The target was a carboxypeptidase-like regulatory domain-containing protein from a Sphingobacteriaceae bacterium.

Target sequence: MKRLLYILTALTLSLGTFANDDRNGGKEVTKTVFIKVTDSQGEELAGAKVVLAETGKEYITDFNGQIQITIKTTETLTLKVNSLGYNEVTLKSSELNTFTELSLSSL

Starting nanobody, numbered sequentially along the chain: QVQLVESGGGLVQAGGSLRLSCAASGYTGDDYTIGWFRQAPGKEREGVAAMVIPLNYILYADSVKGRFTISRDKGKNTVYLQMDSLKPEDTATYYCAAIYLDSSRKRVTQWGQGTQVTVSS

Here is the predicted structure of the unmutated complex.
Amino acid sequence: MKRLLYILTALTLSLGTFANDDRNGGKEVTKTVFIKVTDSQGEELAGAKVVLAETGKEYITDFNGQIQITIKTTETLTLKVNSLGYNEVTLKSSELNTFTELSLSSL
Amino acid sequence: QVQLVESGGGLVQAGGSLRLSCAASGYTGDDYTIGWFRQAPGKEREGVAAMVIPLNYILYADSVKGRFTISRDKGKNTVYLQMDSLKPEDTATYYCAAIYLDSSRKRVTQWGQGTQVTVSS
Repeated sequence: MKRLLYILTALTLSLGTFANDDRNGGKEVTKTVFIKVTDSQGEELAGAKVVLAETGKEYITDFNGQIQITIKTTETLTLKVNSLGYNEVTLKSSELNTFTELSLSSL
Repeated sequence: QVQLVESGGGLVQAGGSLRLSCAASGYTGDDYTIGWFRQAPGKEREGVAAMVIPLNYILYADSVKGRFTISRDKGKNTVYLQMDSLKPEDTATYYCAAIYLDSSRKRVTQWGQGTQVTVSS
């Protein structure tokens, strides 16, 4: 039940869309990040909300506790992660790896 | 405490439709998630569709998107799963589940007894 295997193919397509000329300035490089939200025991949390504070854009975790987001590498955004019955987690987009696992603590 | 009663399962041919119902009682708040999970013999239970009520948001498993629709009738405290374009792969026991905070603010998952859906080819 791991969605990661299917996501790898989508990741390669995303990386292939930006080619060459870095001297033009203003070209934005993006990266695709997969976030998995769990409880303190590693159980996946579906329906958790991730909000990019600066833009207000929202993502909701799927039944595997996962979301896929695409962010600009030239920006640092603040992510706020919430789920029913858990404390909010805040982190910066600069802290994200290609696959990032977040554990929420119970209220 | 929440009680969940499923109904609407049965035998249907591939391409057909069924509507499952889940009558919920014993919870009066808005802070809950309610939805459907399924388990086929020899397989792990998997999420199918859920309503995250506080967020006004609906989740679907990728395998059912475009074919299944979850909805709610507030007046009857009933959640429905409309299942269209059914495939033999959808054969499973379907469980209603509710996730909420109890009076001690602890997260609880309450399960229904399940209803069988069998899709013949």

Every structure and binding verdict here came from prediction, not measurement.

## Variant 1: D31N and Y100N

The binder's D31 in CDR1 and Y100 in CDR3, each only grazing target L84, both became asparagine. The calculation strongly disfavored this variant relative to the starting design, which remained the incumbent. No reliable pose emerged. Such faint contacts did not explain the loss, although removing the tyrosine ring may have disturbed CDR3.

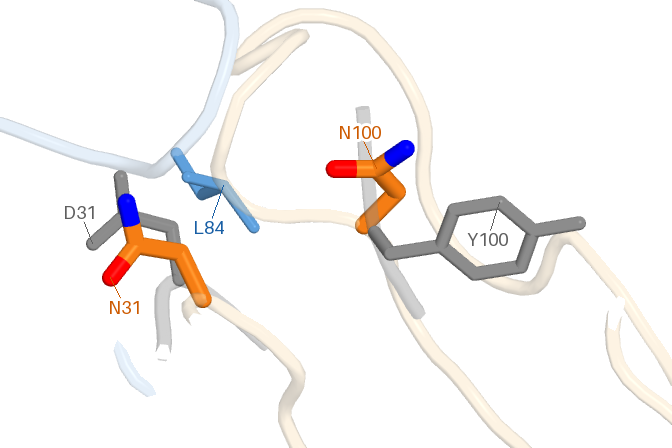
D31N and Y100N near target L84, overlaid on the earlier pose, with old side chains gray, new ones orange and target residues blue. In every panel, a dashed line is a polar contact in that particular model; the discussion ignores those that don't recur across predictions.

## Variant 2: L59F and L101M

Binder L59 in CDR2 lay against target A46 and F63, and L101 in CDR3 against target L84 and G85. With L59F and L101M, predicted affinity decreased. F59 reached further, adding target G47, I60 and D62, while M101 kept leucine's partners. Binder Y57 gained target K49 and a hydrogen bond to E58, but binder R107 lost its hydrogen bond to the target L84 backbone. Extra contact on one side may have cost a better interaction on the other.

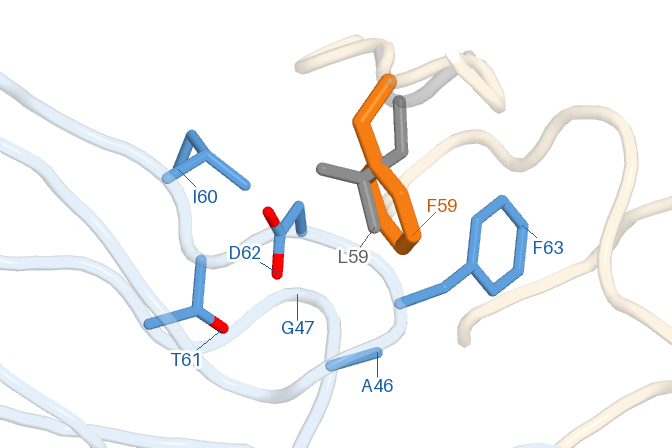
L59F among target A46, G47, I60, D62 and F63, with the old binder overlaid on the new pose.

## Variant 3: Y57I and L59F

L59F was next paired with Y57I, replacing a CDR2 tyrosine that rested on target I60. The pair came out far behind in the prediction, without a dependable pose. Shrinking one side chain while enlarging its neighbor may have spoiled the fit of CDR2.

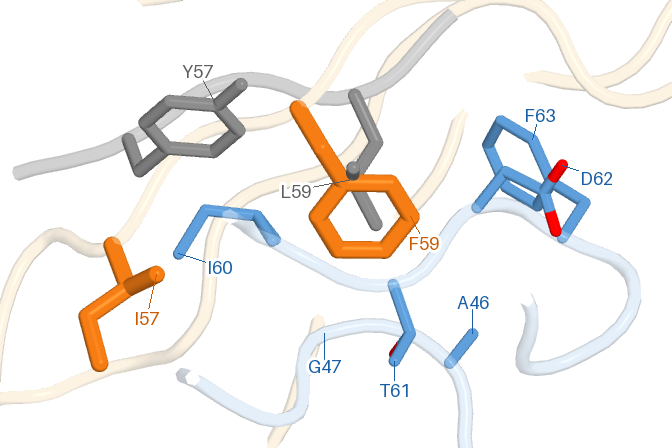
Y57I and L59F near target I60, D62 and F63.

## Variant 4: L59N and Y100L

L59N put a polar amide where leucine met target A46 and F63, and Y100L removed the ring that brushed target L84. The modelled interaction got much weaker, and the binder could not be placed with confidence. Asparagine is a poor partner for a greasy patch, though losing Y100 could also have been responsible.

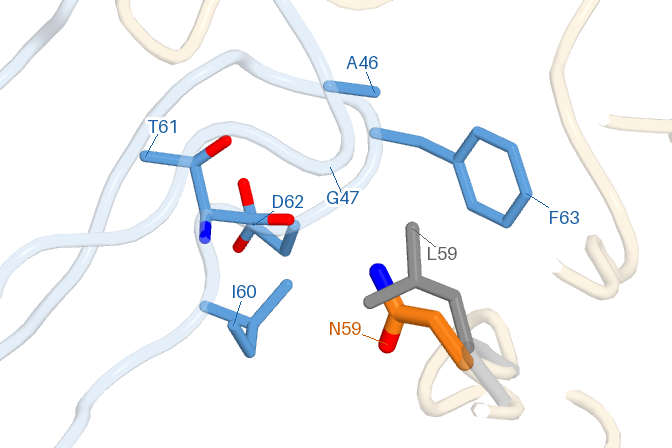
L59N near target A46 and F63, overlaid on the earlier pose.

## Variant 5: R105H and R107D

Two CDR3 arginines were replaced. Binder R105 skimmed the target's terminal L107, while binder R107 hydrogen-bonded to the target L84 backbone and lay against Y86. R105H with R107D was predicted to destabilize the complex severely, and no credible pose remained. Aspartate is short and negative, so it probably could supply neither arginine's hydrogen bond nor its long packing surface.

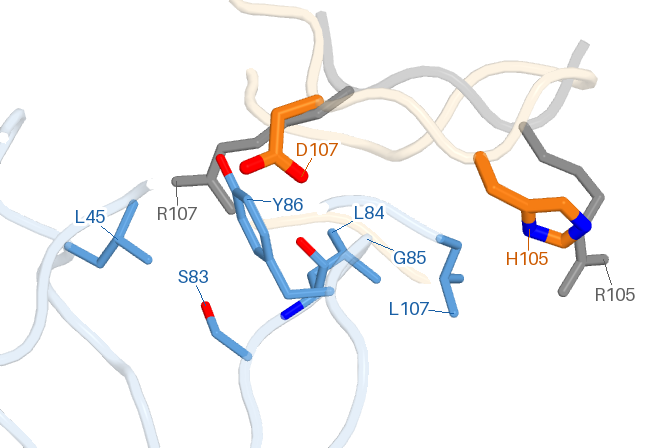
R105H and R107D near target L84, Y86 and L107, overlaid on the earlier pose.

## Variant 6: Y32P and Y100H

Y32P in CDR1 and Y100H in CDR3 replaced binder tyrosines at the fringe of target L84. Predicted affinity fell sharply, and the pose was uncertain. Proline may have distorted CDR1. All three variants lacking Y100 had now fared badly, hinting at a structural role, though each carried a second substitution.

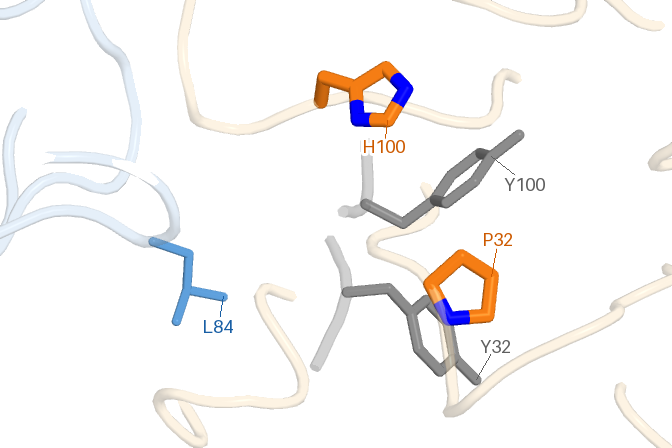
Y32P and Y100H beside target L84.

## Variant 7: D31S and L101H

D31S altered a marginal binder contact with target L84, and L101H replaced the leucine covering target L84 and G85. The calculation disfavored the pair and gave no trustworthy pose. A polar, flat histidine plausibly fitted this nonpolar spot less well than leucine.

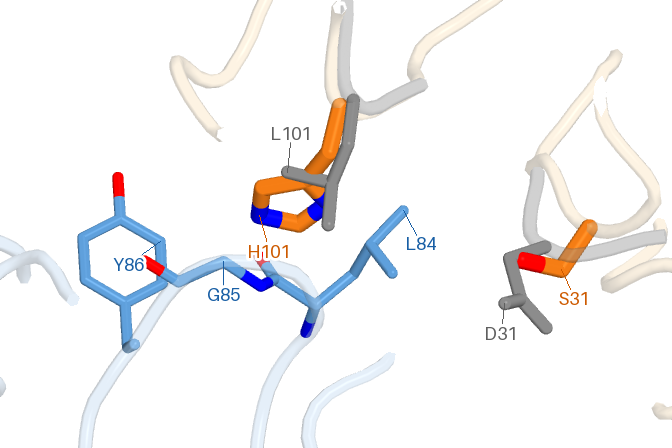
D31S and L101H near target L84, G85 and Y86, overlaid on the earlier pose.

## Variant 8: T33Q and V52F

Binder T33 in CDR1 had no consistent target contact, and V52 in CDR2 only just reached target G47. With T33Q and V52F, the modelled interaction got stronger, making this the incumbent. F52 settled against target A46 and G47, Q33 lightly touched A46 and L84, and binder L59 gained target D62. Alanine and glycine leave room for a ring to approach the backbone, which suggested that F52 filled a gap, although Q33 may have contributed.

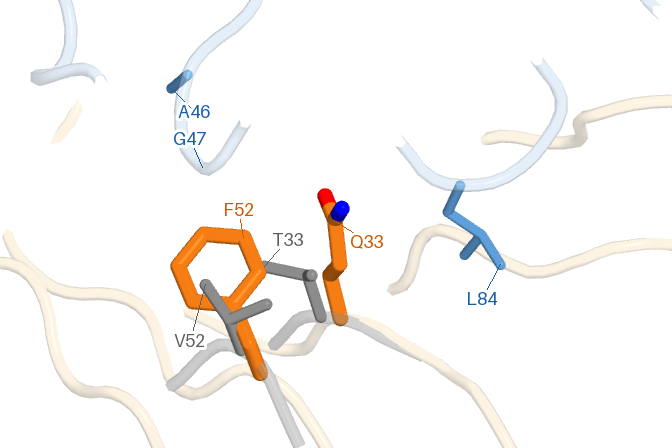
T33Q and V52F beside target A46, G47 and L84.

## Variant 9: D31N and P54D

D31N returned at the edge of target L84, now with P54D at a CDR2 position that made no lasting contact. This variant came out ahead in the prediction and became the incumbent. N31 and D54 only grazed target L84, but binder L55 now leaned on target G47 and I60. Releasing the proline's constraint may have let CDR2 sit closer. Because D31N was tolerated here, Y100N looked the likelier problem in variant 1, though the backgrounds differed.

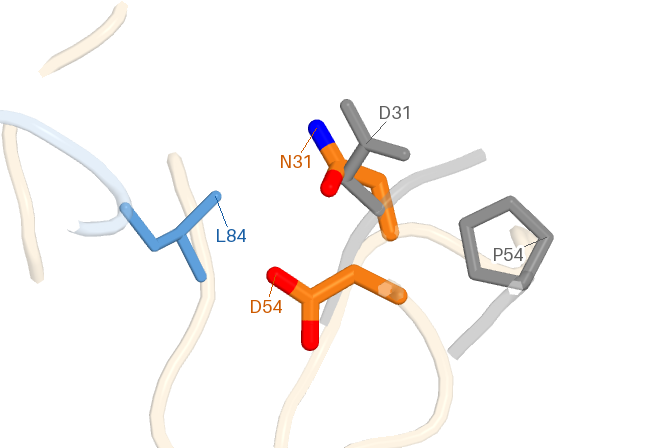
D31N and P54D near target L84.

## Variant 10: F52L and L101D

F52L removed the binder's ring from target A46 and G47, and L101D put a charge in place of the leucine on target L84. The calculation heavily disfavored the combination, yielding no reliable pose. Burying a carboxylate against leucine is costly, and the smaller residue at 52 may have compounded that.

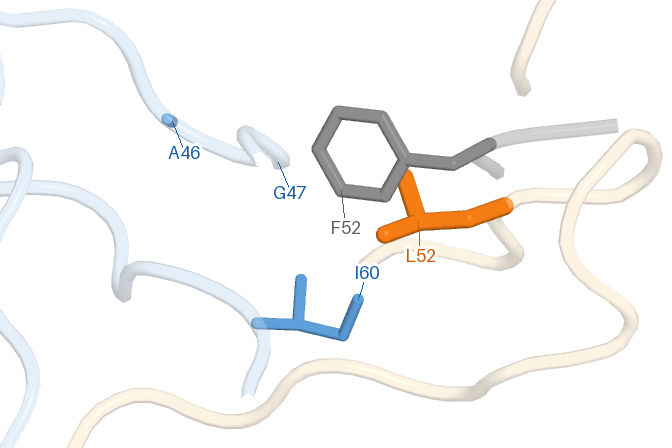
F52L beside target A46, G47 and I60.

## Variant 11: A50Q and I99T

Binder A50 in CDR2 touched target F63, while I99 in CDR3 was barely in reach of target L84. A50Q with I99T was predicted to stabilize the complex, and both were carried into a new incumbent. Q50 still met F63, and T99 still grazed L84. Glutamine might cover more of the ring than alanine, but the unchanged partners left the gain unexplained.

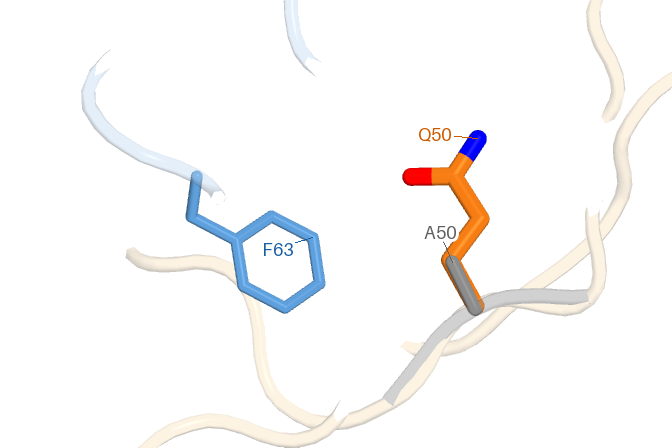
A50Q beside target F63, with the old binder overlaid on the new pose.

## Variant 12: F52N and L59I

F52N replaced the binder's ring on target A46 and G47, and L59I reshaped the side chain now lying on target D62 and F63. Predicted affinity decreased. I59 kept those partners, but N52 made no persistent contact, and binder L55 left target G47 and I60. New contacts from binder Y57 to target G47 and binder L101 to target G85 apparently did not compensate. The ring may have supported neighboring CDR2 packing as well as its own.

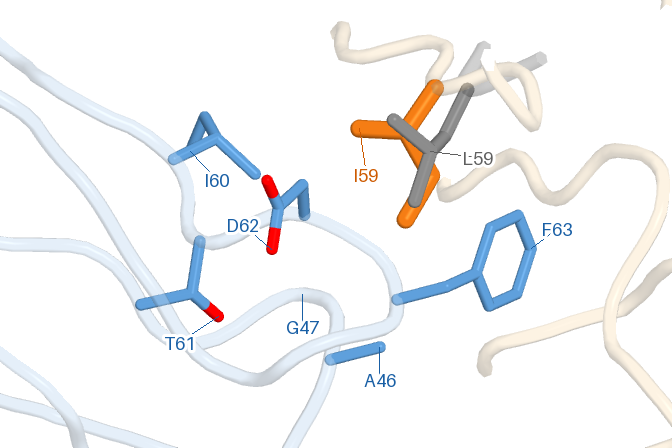
L59I among target A46, G47, I60, D62 and F63.

## Variant 13: L55V and L59I

L59I, at the contact with target D62 and F63, was combined with L55V, which shortened the binder leucine on target G47 and I60. The variant came out behind in the prediction. I59 again held its partners, whereas V55 touched target K49 instead. Valine was perhaps too short to span G47 and I60, but a cost from L59I could not be excluded.

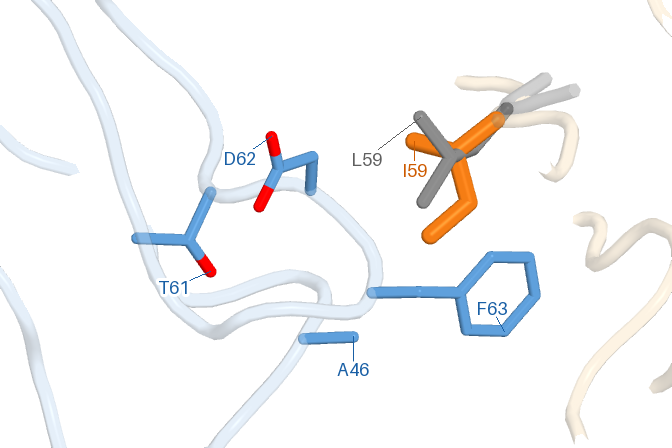
L59I beside target A46, T61, D62 and F63.

## Variant 14: N31Q and R107W

N31Q lengthened a binder residue just brushing target L84, and R107W replaced the arginine that bonded to the L84 backbone and lay on target Y86. The modelled interaction weakened greatly, with no convincing pose. Tryptophan can pack against tyrosine, but its rigid ring probably could not reproduce arginine's reach to the backbone.

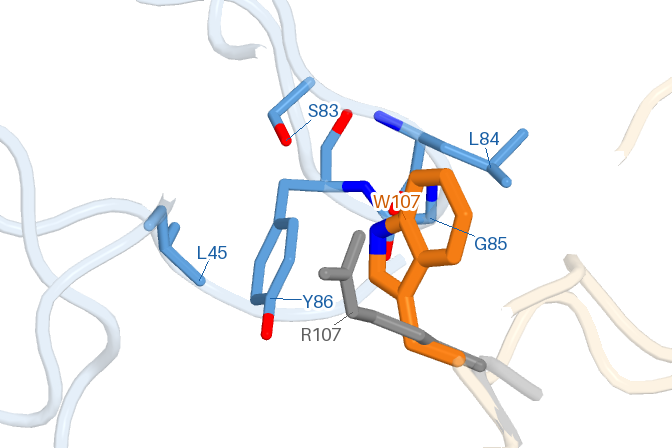
R107W near target L84, G85 and Y86, overlaid on the earlier pose.

## Variant 15: Y57I and L101V

Y57I and L101V trimmed the binder side chains resting on target I60 and L84, respectively. Predicted affinity dropped steeply. Both smaller residues kept their partners, and binder R107 even gained a hydrogen bond to target Y86, but binder L55 lost target G47 and I60. Touching the same residues with less surface probably made for a looser fit.

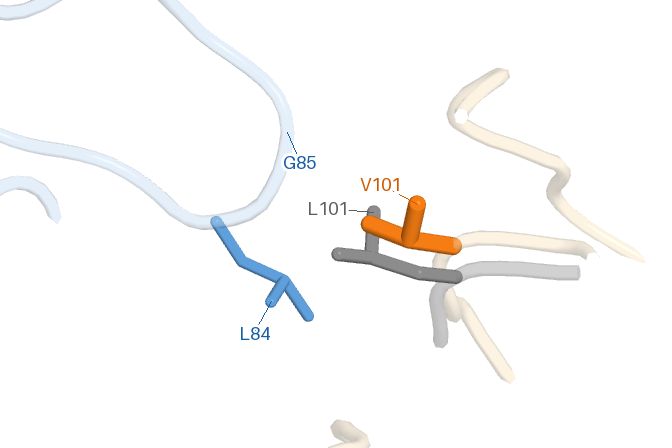
L101V beside target L84 and G85.

## Variant 16: F52L and R107W

F52L and R107W together changed the binder's contacts with target A46 and G47 and with target L84 and Y86. This variant finished far behind in the prediction and lacked a dependable pose. Both substitutions had appeared in earlier heavy losses, and together they likely undermined two separate anchors.

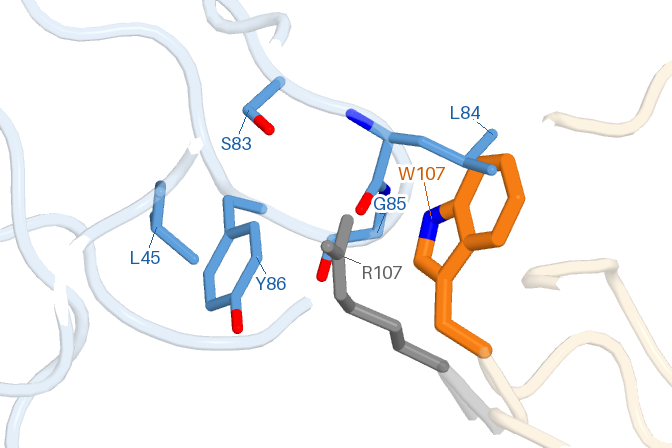
R107W near target S83, L84 and Y86, overlaid on the earlier pose.

## Variant 17: L59P and L101W

L59P replaced the binder leucine on target D62 and F63, and L101W enlarged the one on target L84. They were predicted to destabilize the complex greatly, and no pose was reliable. Proline may have disrupted the CDR2 backbone, while tryptophan may have been too bulky for a site where smaller and polar replacements had also accompanied losses.

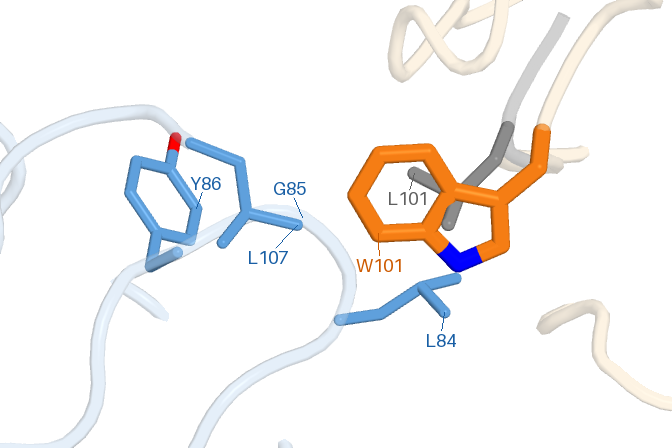
L101W near target L84, G85, Y86 and L107, overlaid on the earlier pose.

## Variant 18: Y32N and F52R

Y32N changed a slight binder contact with target L84, and F52R exchanged the ring on target A46 and G47 for a charged chain. The calculation strongly disfavored the pair. N32 still grazed L84, and R52 hydrogen-bonded to the G47 backbone, but the ring's packing was gone and binder L55 lost target G47 and I60. An exposed hydrogen bond, which competes with water, was probably poor compensation.

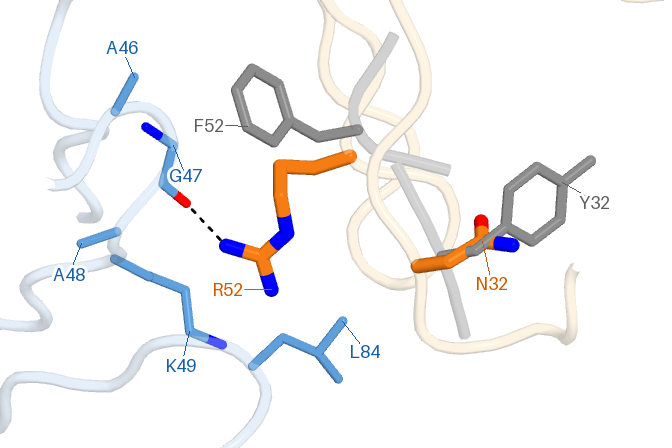
Y32N and F52R near target A46, G47, K49 and L84.

## Variant 19: Y57G and R107N

Y57G removed the binder side chain on target I60, and R107N shortened the one engaging target L84 and Y86. The modelled interaction became far weaker, leaving the pose unresolved. Glycine offered no side chain to pack, and asparagine was probably too short to stand in for arginine.

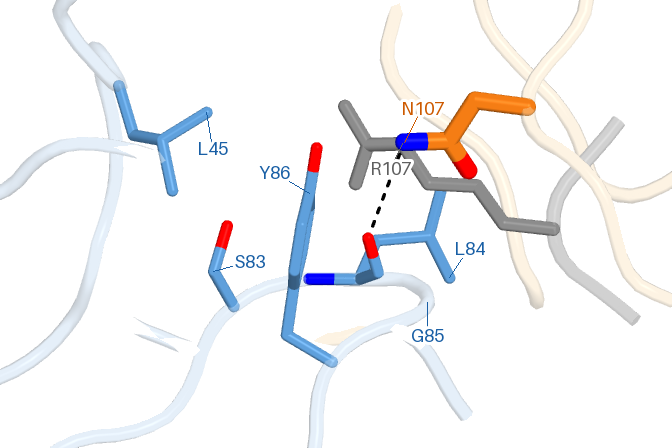
R107N near target L84, G85 and Y86.

## The final design and what the target wants

Variant 11 was the best overall, far ahead of the start in the prediction and with a confidently modelled interface. It carried D31N, T33Q, A50Q, V52F, P54D and I99T.

Final sequence: QVQLVESGGGLVQAGGSLRLSCAASGYTGDNYQIGWFRQAPGKEREGVAQMFIDLNYILYADSVKGRFTISRDKGKNTVYLQMDSLKPEDTATYYCAATYLDSSRKRVTQWGQGTQVTVSS

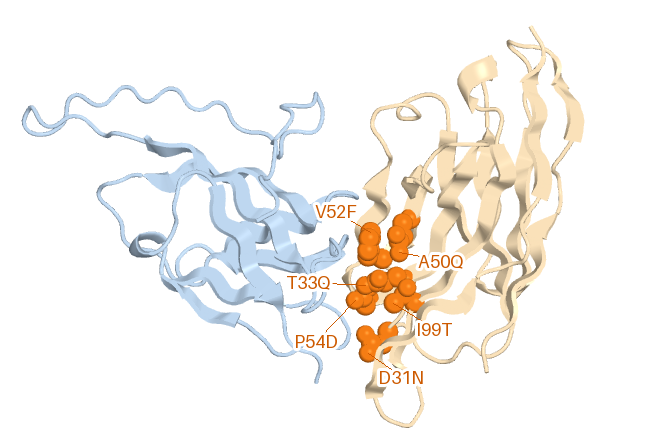
The final complex, with the target pale blue, the binder pale orange and side chains that differ from the start as orange spheres.

The predictions favored close, largely nonpolar packing on two target patches. On the first, they favored an aromatic binder F52 over target A46 and G47, L55 across G47 and I60, and a broad Y57 on I60. Target F63 was met by the binder's framework F37, Q50 and L59, the last also touching D62. On the second patch, they favored binder Q33 and a medium-sized, nonpolar L101 against target L84, with the long R107 bonding to the L84 backbone and lying on Y86.

Substitutions always came in pairs, so individual assignments remained inferences. The gains came from changing positions with little contact or a small side chain. The predictions argued against replacing binder Y57, L59, L101 or R107, trading F52 for a smaller or polar residue, or shortening L55. They also suggested keeping Y32 and Y100 despite their faint contacts, and avoiding new contacts that displace established ones.